Interviewer: The target is the carrier domain of surfactin synthase subunit 1 from Bacillus subtilis.

Target sequence: APRNGTEQKVADIWAQVLQAEQVGAYDHFFDIGGHSLAGMKMLALVHQELGVELSLKDLFQSPTVEGLAQVIASAE

Starting nanobody, numbered sequentially along its chain: QVQLQESGGGSVQAGGSLRLSCVASGSFLSVLMHDWYRQAPGKQRELVAGINSRGRTNYGDFVKGRFTISRDNAKNTVYLQMDSLKPEDTAVYYCAAIAIDYDGDVRFYWGHGTQVTVSS

Predicted starting complex, target first:
Amino acid sequence: APRNGTEQKVADIWAQVLQAEQVGAYDHFFDIGGHSLAGMKMLALVHQELGVELSLKDLFQSPTVEGLAQVIASAE
Amino acid sequence: QVQLQESGGGSVQAGGSLRLSCVASGSFLSVLMHDWYRQAPGKQRELVAGINSRGRTNYGDFVKGRFTISRDNAKNTVYLQMDSLKPEDTAVYYCAAIAIDYDGDVRFYWGHGTQVTVSS
């Protein structure tokens, strides 16, 4: 399960984009249904909702909820 | 920069088969993942099949075992074998890829699309 507010926000965005019921902190985006366009939509929603502009490189380097949340926190 | 070129589209009777190919060419370090999407008139693009960076395949719900994605990494080519085709599979099919370019950045690319038409 997500362990903090940023992880929860990321997990909610992933659930929306991937049409998943639940997303855990250690789930890997590409293991739970992520595909190229879903990745692009996810990055756009993170920017829209959290104000942080992530890249595809960020996603591929940190592909879990926990990992991407850390990238988001360090950019804030 | 990556260029994606689809081939293998065309017209077929319901129940028939087609094999689509998508070749990645141009200037890049590697291709991380490939996907096939389709778009029918008046509809949004939807996932057909993908092979992600971890080697896992993913299929749209409507596929129901009829299509198979495969990849030849040596040729930077992805294939979509489409069997048991139905008239509702009629659409333009697009290849997409995420690649690492020579500048080290990671970018998304679309192909040009290839028409698939299935007659009843």
């Amino acid at each position: 399960a997500p362990r903090n507010g940023t992880e929860q926000k990321v997990a909610d965005i992933w659930a929306q984009v991937l049409q998943a019921e639940q997303v855990g902190a250690y789930d890997h985006f590409f293991d739970i249904g992520g595909h190229s366009l879903a990745g692009m939509k996810m990055l756009a929603l993170v920017h829209q909702e959290l104000g942080v502009e992530l890249s595809l490189k960020d996603l591929f380097q940190s592909p879990t909820v926990e990992g991407l949340a850390q990238v988001i926190a360090s950019a804030e | 920069q990556v260029q994606l070129q689809e081939s293998g589209g065309g017209s077929v009777q319901a129940g028939g088969s087609l094999r689509l190919s998508c070749v990645a060419s141009g200037s890049f370090l590697s291709v991380l993942m490939h996907d096939w999407y389709r778009q029918a008139p008046g509809k949004q693009r939807e996932l057909v099949a993908g092979i992600n960076s971890r080697g896992r395949t993913n299929y749209g719900d409507f596929v129901k075992g009829r299509f198979t994605i495969s990849r030849d990494n040596a040729k930077n080519t992805v294939y979509l074998q489409m069997d048991s085709l139905k008239p509702e599979d009629t659409a333009v099919y697009y290849c997409a890829a995420i690649a690492i370019d020579y500048d080290g950045d990671v970018r998304f690319y679309w192909g040009h699309g290839t028409q698939v038409t299935v007659s009843s």

Designer: All structures and binding effects here are computed, not measured, and may be mistaken.

Interviewer: The first candidate carries M33H, N52R and R54L. What happens?

Designer: Computed binding goes down sharply. Binder R52 gains a salt bridge to target D31, but L54 gives up arginine's bridge to that residue and its contact with target H28. In CDR1, H33 loses methionine's contact with target H35. The new bridge apparently cannot cover these losses.

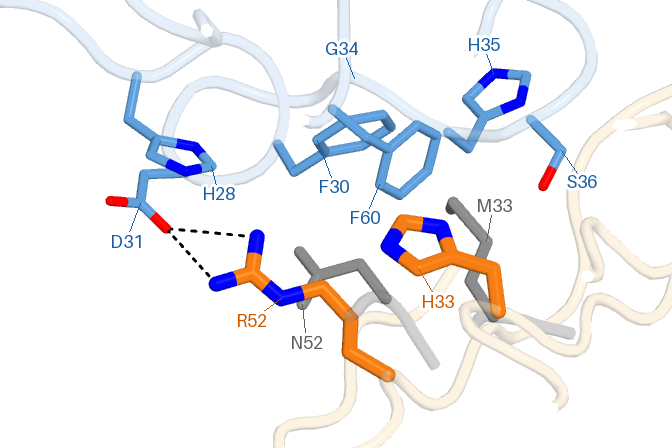
M33H and N52R near target F30, D31 and H35, with old side chains gray, new ones orange and target residues blue. In every panel, a dashed line is a polar contact in that particular model; the text follows the consensus of the predictions, so the two can differ.

Interviewer: What about L32R, D35E, R54I and R56T?

Designer: Computed binding drops a long way, and no reliable pose emerges. In the starting design, binder L32 rests against target F60, D35 hydrogen-bonds to target S36, and both CDR2 arginines pair with target D31. Three anchoring points change at once, so blame cannot be assigned.

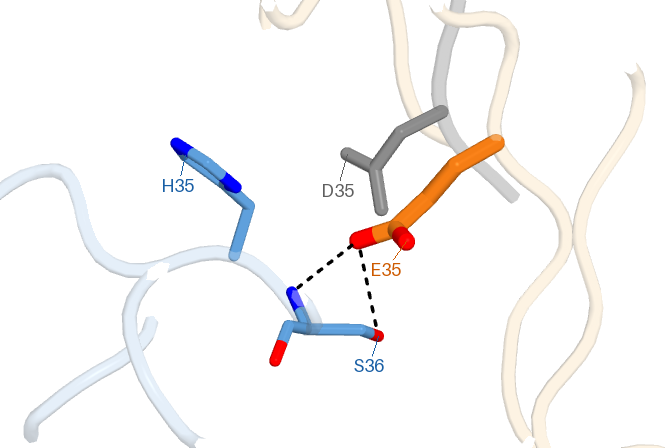
D35E beside target H35 and S36.

Interviewer: And L32R with D35K, R56S and F108H?

Designer: Again computed binding falls steeply, with the pose uncertain. Lysine reverses the charge of the binder residue that held target S36, while arginine and histidine bring polarity where leucine and phenylalanine met the target's greasy F60 and M40. Any of these could be costly.

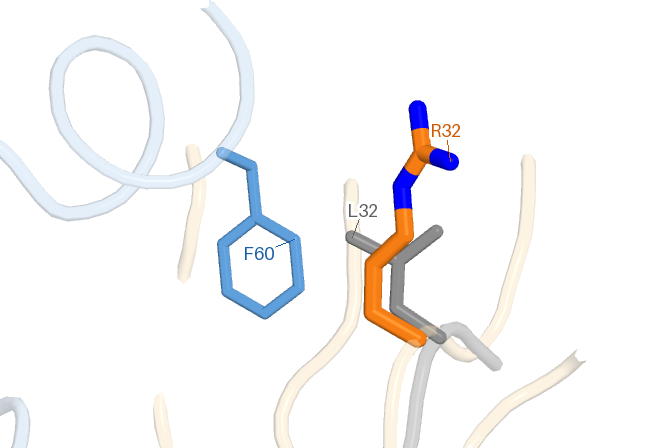
L32R near target F60, with the variant laid onto the earlier design's pose.

Interviewer: How do M33L, R56K, R107N and F108L fare?

Designer: Computed binding goes up, making this the running best. Binder L33 keeps methionine's contacts with target F30, H35 and F60 and adds S36, which framework Y37 now also hydrogen-bonds. L108 still meets target S36 and M40, while K56 touches target D31 without the salt bridge. A closer fit around S36 may explain the gain.

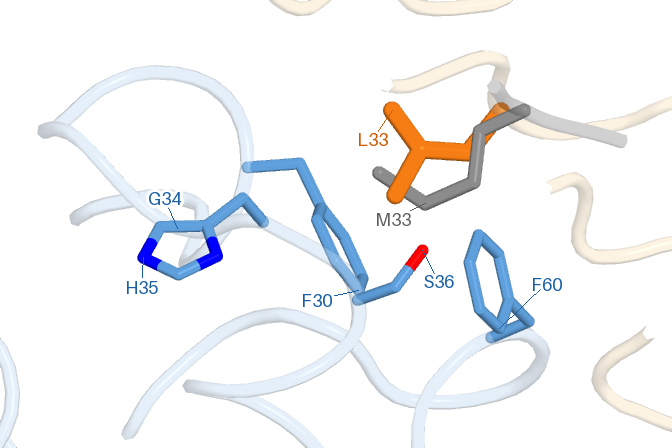
M33L among target F30, H35, S36 and F60.

Interviewer: Next come K56D, I98V, G104S and V106N.

Designer: They send computed binding far down, leaving no trustworthy pose. Aspartate at binder position 56 could repel target D31. In CDR3, valine shortens the side chain that reached target S36, L56 and F60, and asparagine puts a polar group where valine met target L56 and K57.

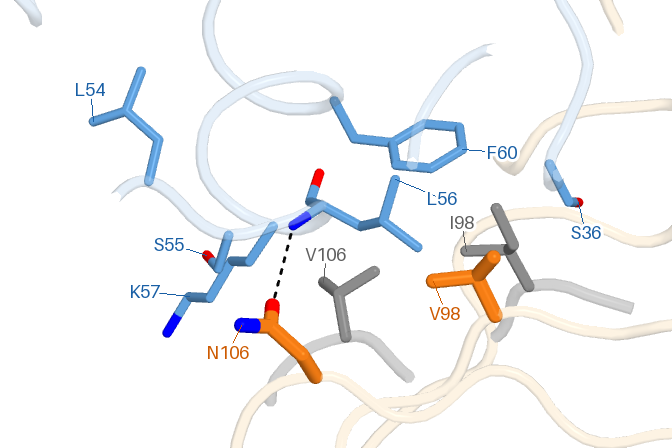
I98V and V106N near target S36, L56, K57 and F60.

Interviewer: What follows from N52T, I98F, A99I and N107T?

Designer: A large fall in computed binding. Binder F98 touches more than isoleucine did, adding target F30 and M40, yet the backbone hydrogen bond from binder G104 to target K57 disappears. The bulky ring may displace CDR3. The other replacements have little or no target contact.

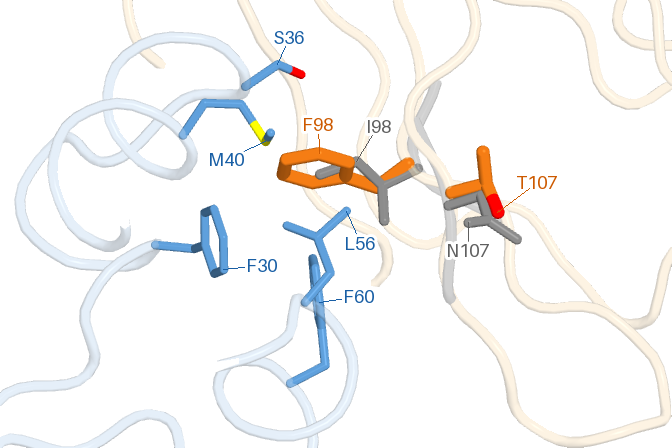
I98F and N107T near target F30, S36, M40, L56 and F60.

Interviewer: Suppose the replacements are N52T, R54Y, I100L and V106I.

Designer: Then computed binding rises, and this becomes the running best. Binder Y54 hydrogen-bonds to target H28 and D31, trading arginine's salt bridge for a neutral interaction. I106 adds target F60 to the L56 and K57 that valine touched. Either could help, whereas T52 only grazes the target and L100 has no lasting contact.

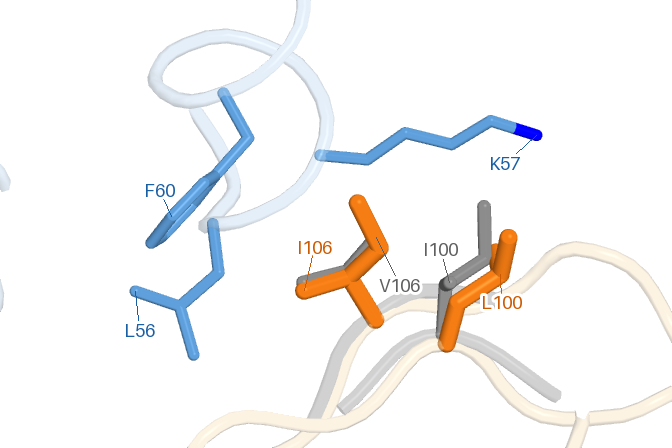
V106I and I100L, with target L56, K57 and F60.

Interviewer: What do L33G, T52L, K56R and L108A do?

Designer: Computed binding goes down heavily, and the pose is unresolved. Glycine removes the binder side chain that lay against target F30, H35 and F60, plausibly leaving a hollow and loosening CDR1. Three other replacements accompany it, so that remains an inference.

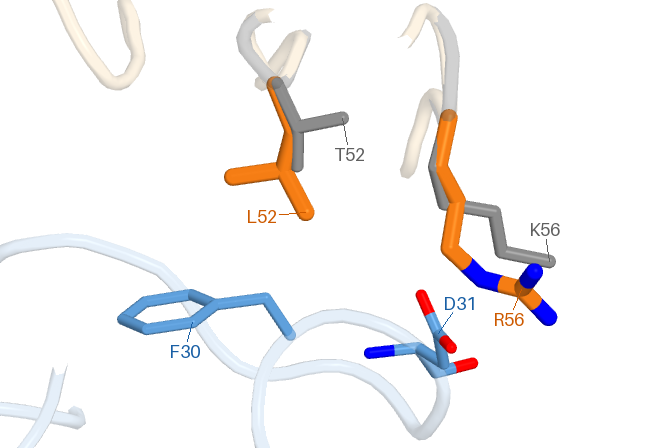
K56R and T52L near target F30 and D31, with the variant laid onto the earlier design's pose.

Interviewer: How about L33M, D35F, G104N and I106N?

Designer: The drop in computed binding is large, with no dependable pose. Methionine served at binder position 33 originally, so suspicion falls elsewhere. Phenylalanine cannot make aspartate's side-chain hydrogen bonds to target S36, and asparagine at binder position 106 offers little greasy surface to target L56 and F60.

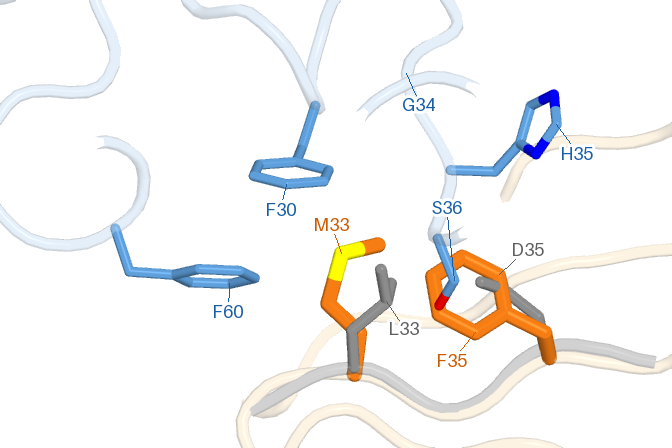
L33M and D35F near target F30, H35, S36 and F60, with the variant laid onto the earlier design's pose.

Interviewer: And L32Y, Y54I, I98L and L108F?

Designer: Computed binding sinks far below the running best, without a credible pose. Isoleucine cannot reproduce binder Y54's hydrogen bonds to target H28 and D31. The other replacements reshape the side chains facing target F60, L56 and M40, suggesting that hydrophobicity alone is not enough there.

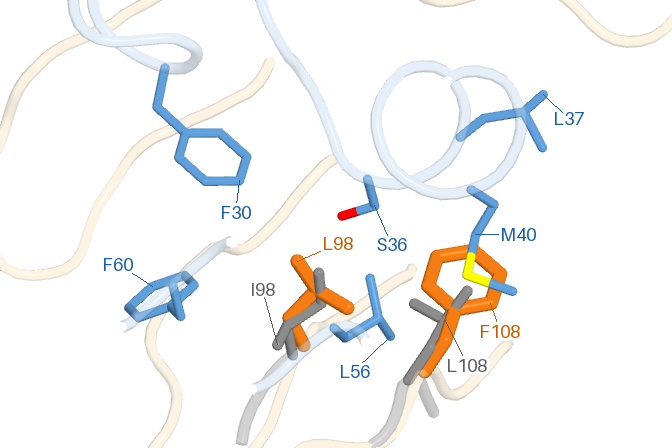
I98L and L108F near target S36, M40, L56 and F60.

Interviewer: Take Y54R, I98A, D101L and I106V.

Designer: Computed binding goes down. Binder A98 touches only target F60, losing S36 and L56, and G104's hydrogen bond to target K57 goes too. R54 bridges to target D31 but lets go of H28. V106 keeps isoleucine's partners and L101 has no steady contact, so positions 98 and 54 are likelier causes.

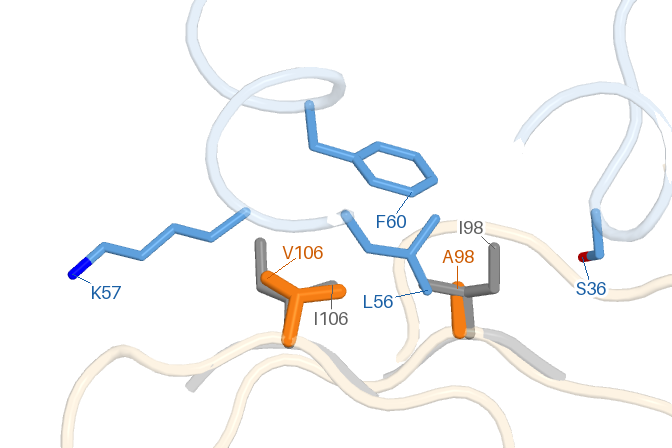
I106V and I98A beside target S36, L56, K57 and F60.

Interviewer: What comes of D35N, T52S and K56R?

Designer: Computed binding declines sharply. Binder N35 still hydrogen-bonds to target S36 but loses contact with target H35. R56 gains a salt bridge and a backbone hydrogen bond to target D31, while its neighbours lose their bonds, Y54 to target D31 and N58 to target G33. Arginine may unsettle CDR2, or aspartate's charge may matter.

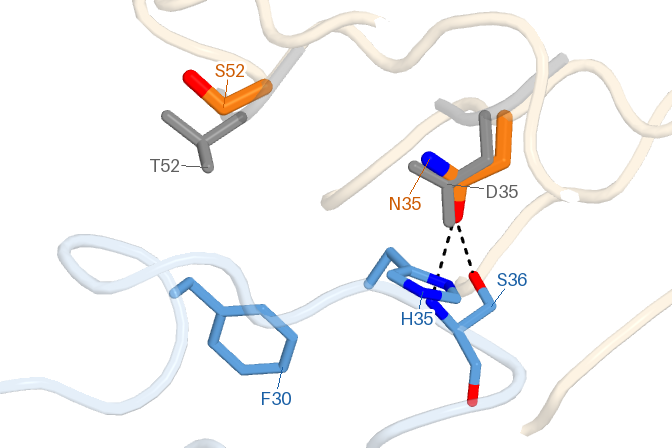
D35N and T52S near target F30, H35 and S36.

Interviewer: Now L32F, D35T, G104Y and I106M?

Designer: Computed binding goes a long way down, and no pose is convincing. Threonine may not match aspartate's hold on target S36. Binder G104 bonded to target K57 through its backbone, and since glycine permits turns that other residues resist, tyrosine could distort that loop.

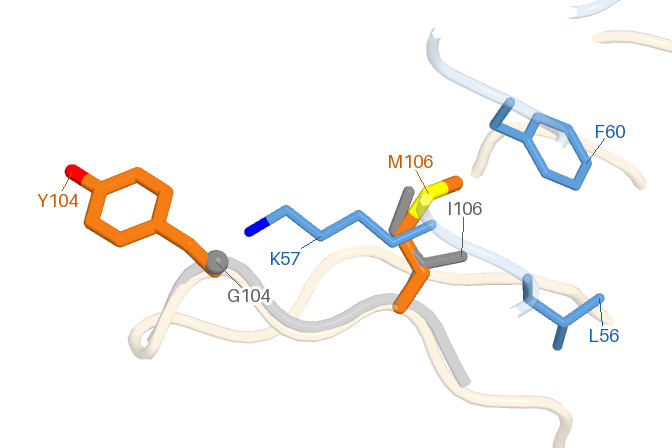
I106M and G104Y near target L56, K57 and F60, with the variant laid onto the earlier design's pose.

Interviewer: Where do K56R, N58L and L108Y lead?

Designer: To much lower computed binding. Binder R56 forms a salt bridge with target D31, and Y108 sits against target S36 and M40, which leucine only brushed. However, L58 loses asparagine's hydrogen bond to the backbone of target G33, and binder D35 loses contact with target H35. Those losses may outweigh the additions.

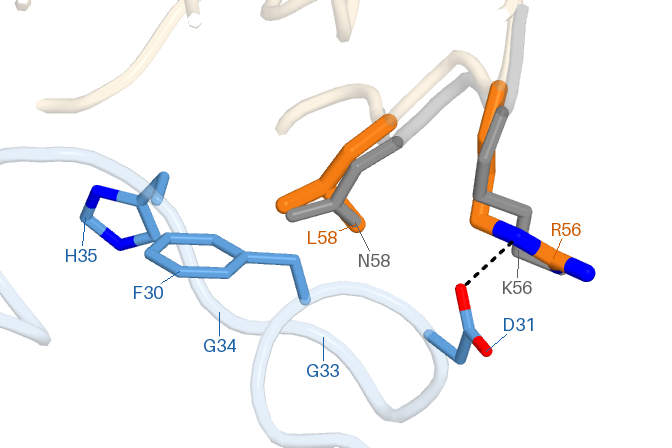
N58L and K56R near target D31, G33 and H35.

Interviewer: What about K56N, I106M, N107D and L108M?

Designer: Computed binding falls markedly. Binder N56 trades lysine's contact with target D31 for a hydrogen bond to the backbone of target F30. M106 keeps isoleucine's partners, and M108 settles against target S36 and L37. Losing positive charge near D31 might hurt, but the contacts don't explain so large a fall.

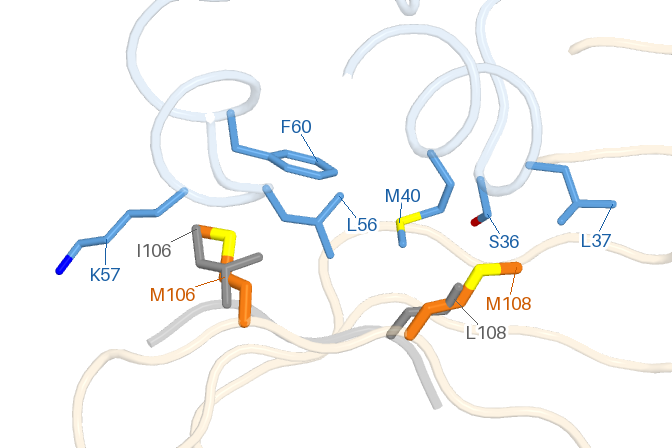
I106M and L108M near target S36, L37, L56, K57 and F60.

Interviewer: And H34Y, I106V and N107R?

Designer: Up goes computed binding, giving a new running best. Binder Y34 has no steady target contact, R107 only skims target L56, and V106 gives up target F60. Elsewhere, binder Y54 now leans against target H28, and L108 against target S36. The benefit may be indirect, since the replaced residues' own contacts don't account for it.

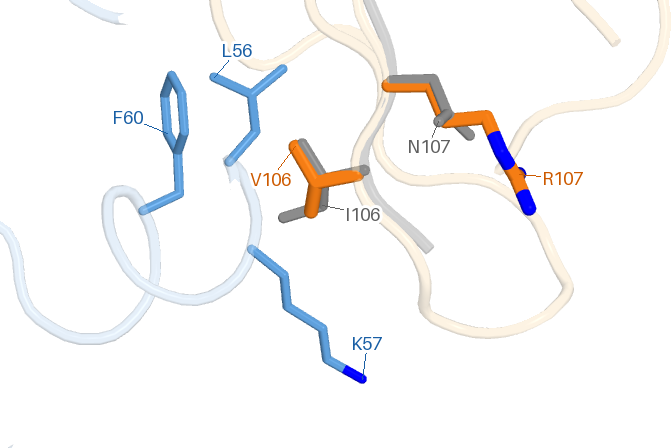
I106V and N107R near target L56, K57 and F60.

Interviewer: How do L29R, Y54R, I98A and R107S compare?

Designer: They bring computed binding down. Binder R54 holds neither of tyrosine's partners, target H28 and D31. A98 again loses target S36 and L56, and G104's bond to target K57 vanishes. Both candidates pairing Y54R with I98A decline, though neither separates the two.

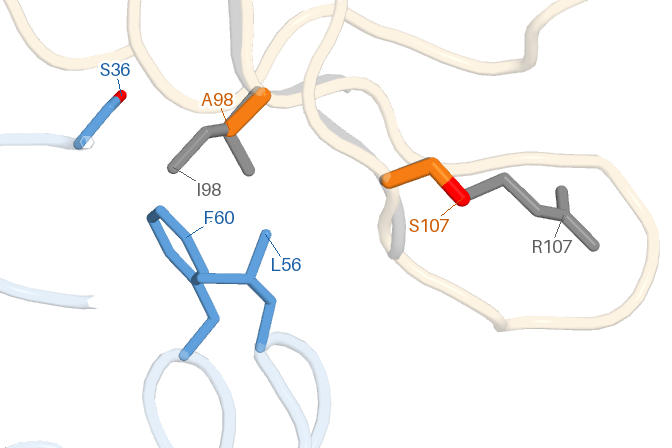
I98A and R107S near target S36, L56 and F60.

Interviewer: What happens with T52H, Y54K, N58V and I98T?

Designer: Computed binding goes down. Binder H52 gains firmer contact with target F30, and T98 hydrogen-bonds to target S36 but loses L56. K54 makes no lasting contact, and V58 lacks asparagine's bond to target G33. The new interactions seem not to repay those surrendered.

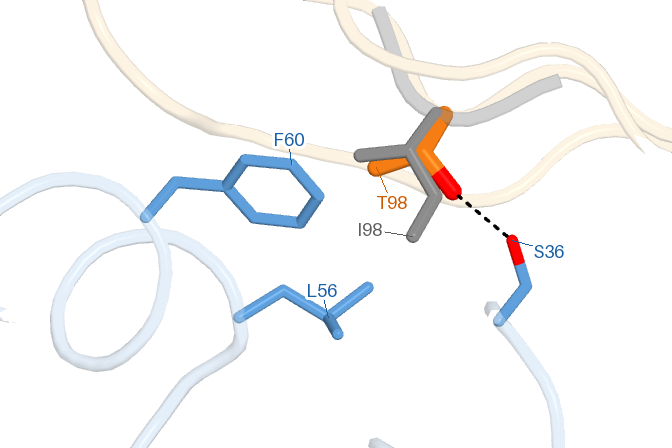
I98T beside target S36, L56 and F60.

Interviewer: Which design comes out on top?

Designer: The running best reached with H34Y, I106V and N107R. Its computed binding is far above the start, and its interface is predicted with confidence. It retains M33L, H34Y, N52T, R54Y, R56K, I100L and F108L, with positions 106 and 107 back to their original residues.

Its sequence is: QVQLQESGGGSVQAGGSLRLSCVASGSFLSVLLYDWYRQAPGKQRELVAGITSYGKTNYGDFVKGRFTISRDNAKNTVYLQMDSLKPEDTAVYYCAAIALDYDGDVRLYWGHGTQVTVSS

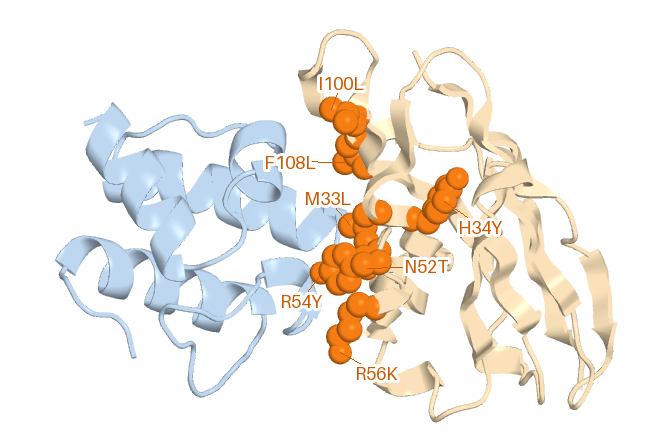
The whole final complex, with the target pale blue, the binder pale orange and side chains that differ from the start as orange spheres.

Interviewer: So what does this target want from a binder?

Designer: The predictions favor medium-sized aliphatic side chains over target F30, M40, L56 and F60, supplied by binder L32, L33, I98, L108 and valine or isoleucine at 106. Around target H35, S36 and L37, they favor hydrogen bonds from binder D35 and Y37, supported by framework L47 and W110. Binder Y54 suits target H28 and D31, with K56 alongside, while N58 and G104 hydrogen-bond to target G33 and K57.

They disfavor replacing binder D35, N58 or G104, shrinking or enlarging I98, putting asparagine at 106, and adding salt bridges to target D31 at the expense of neighbouring contacts. Every candidate combines several replacements, so these preferences are inferred from patterns.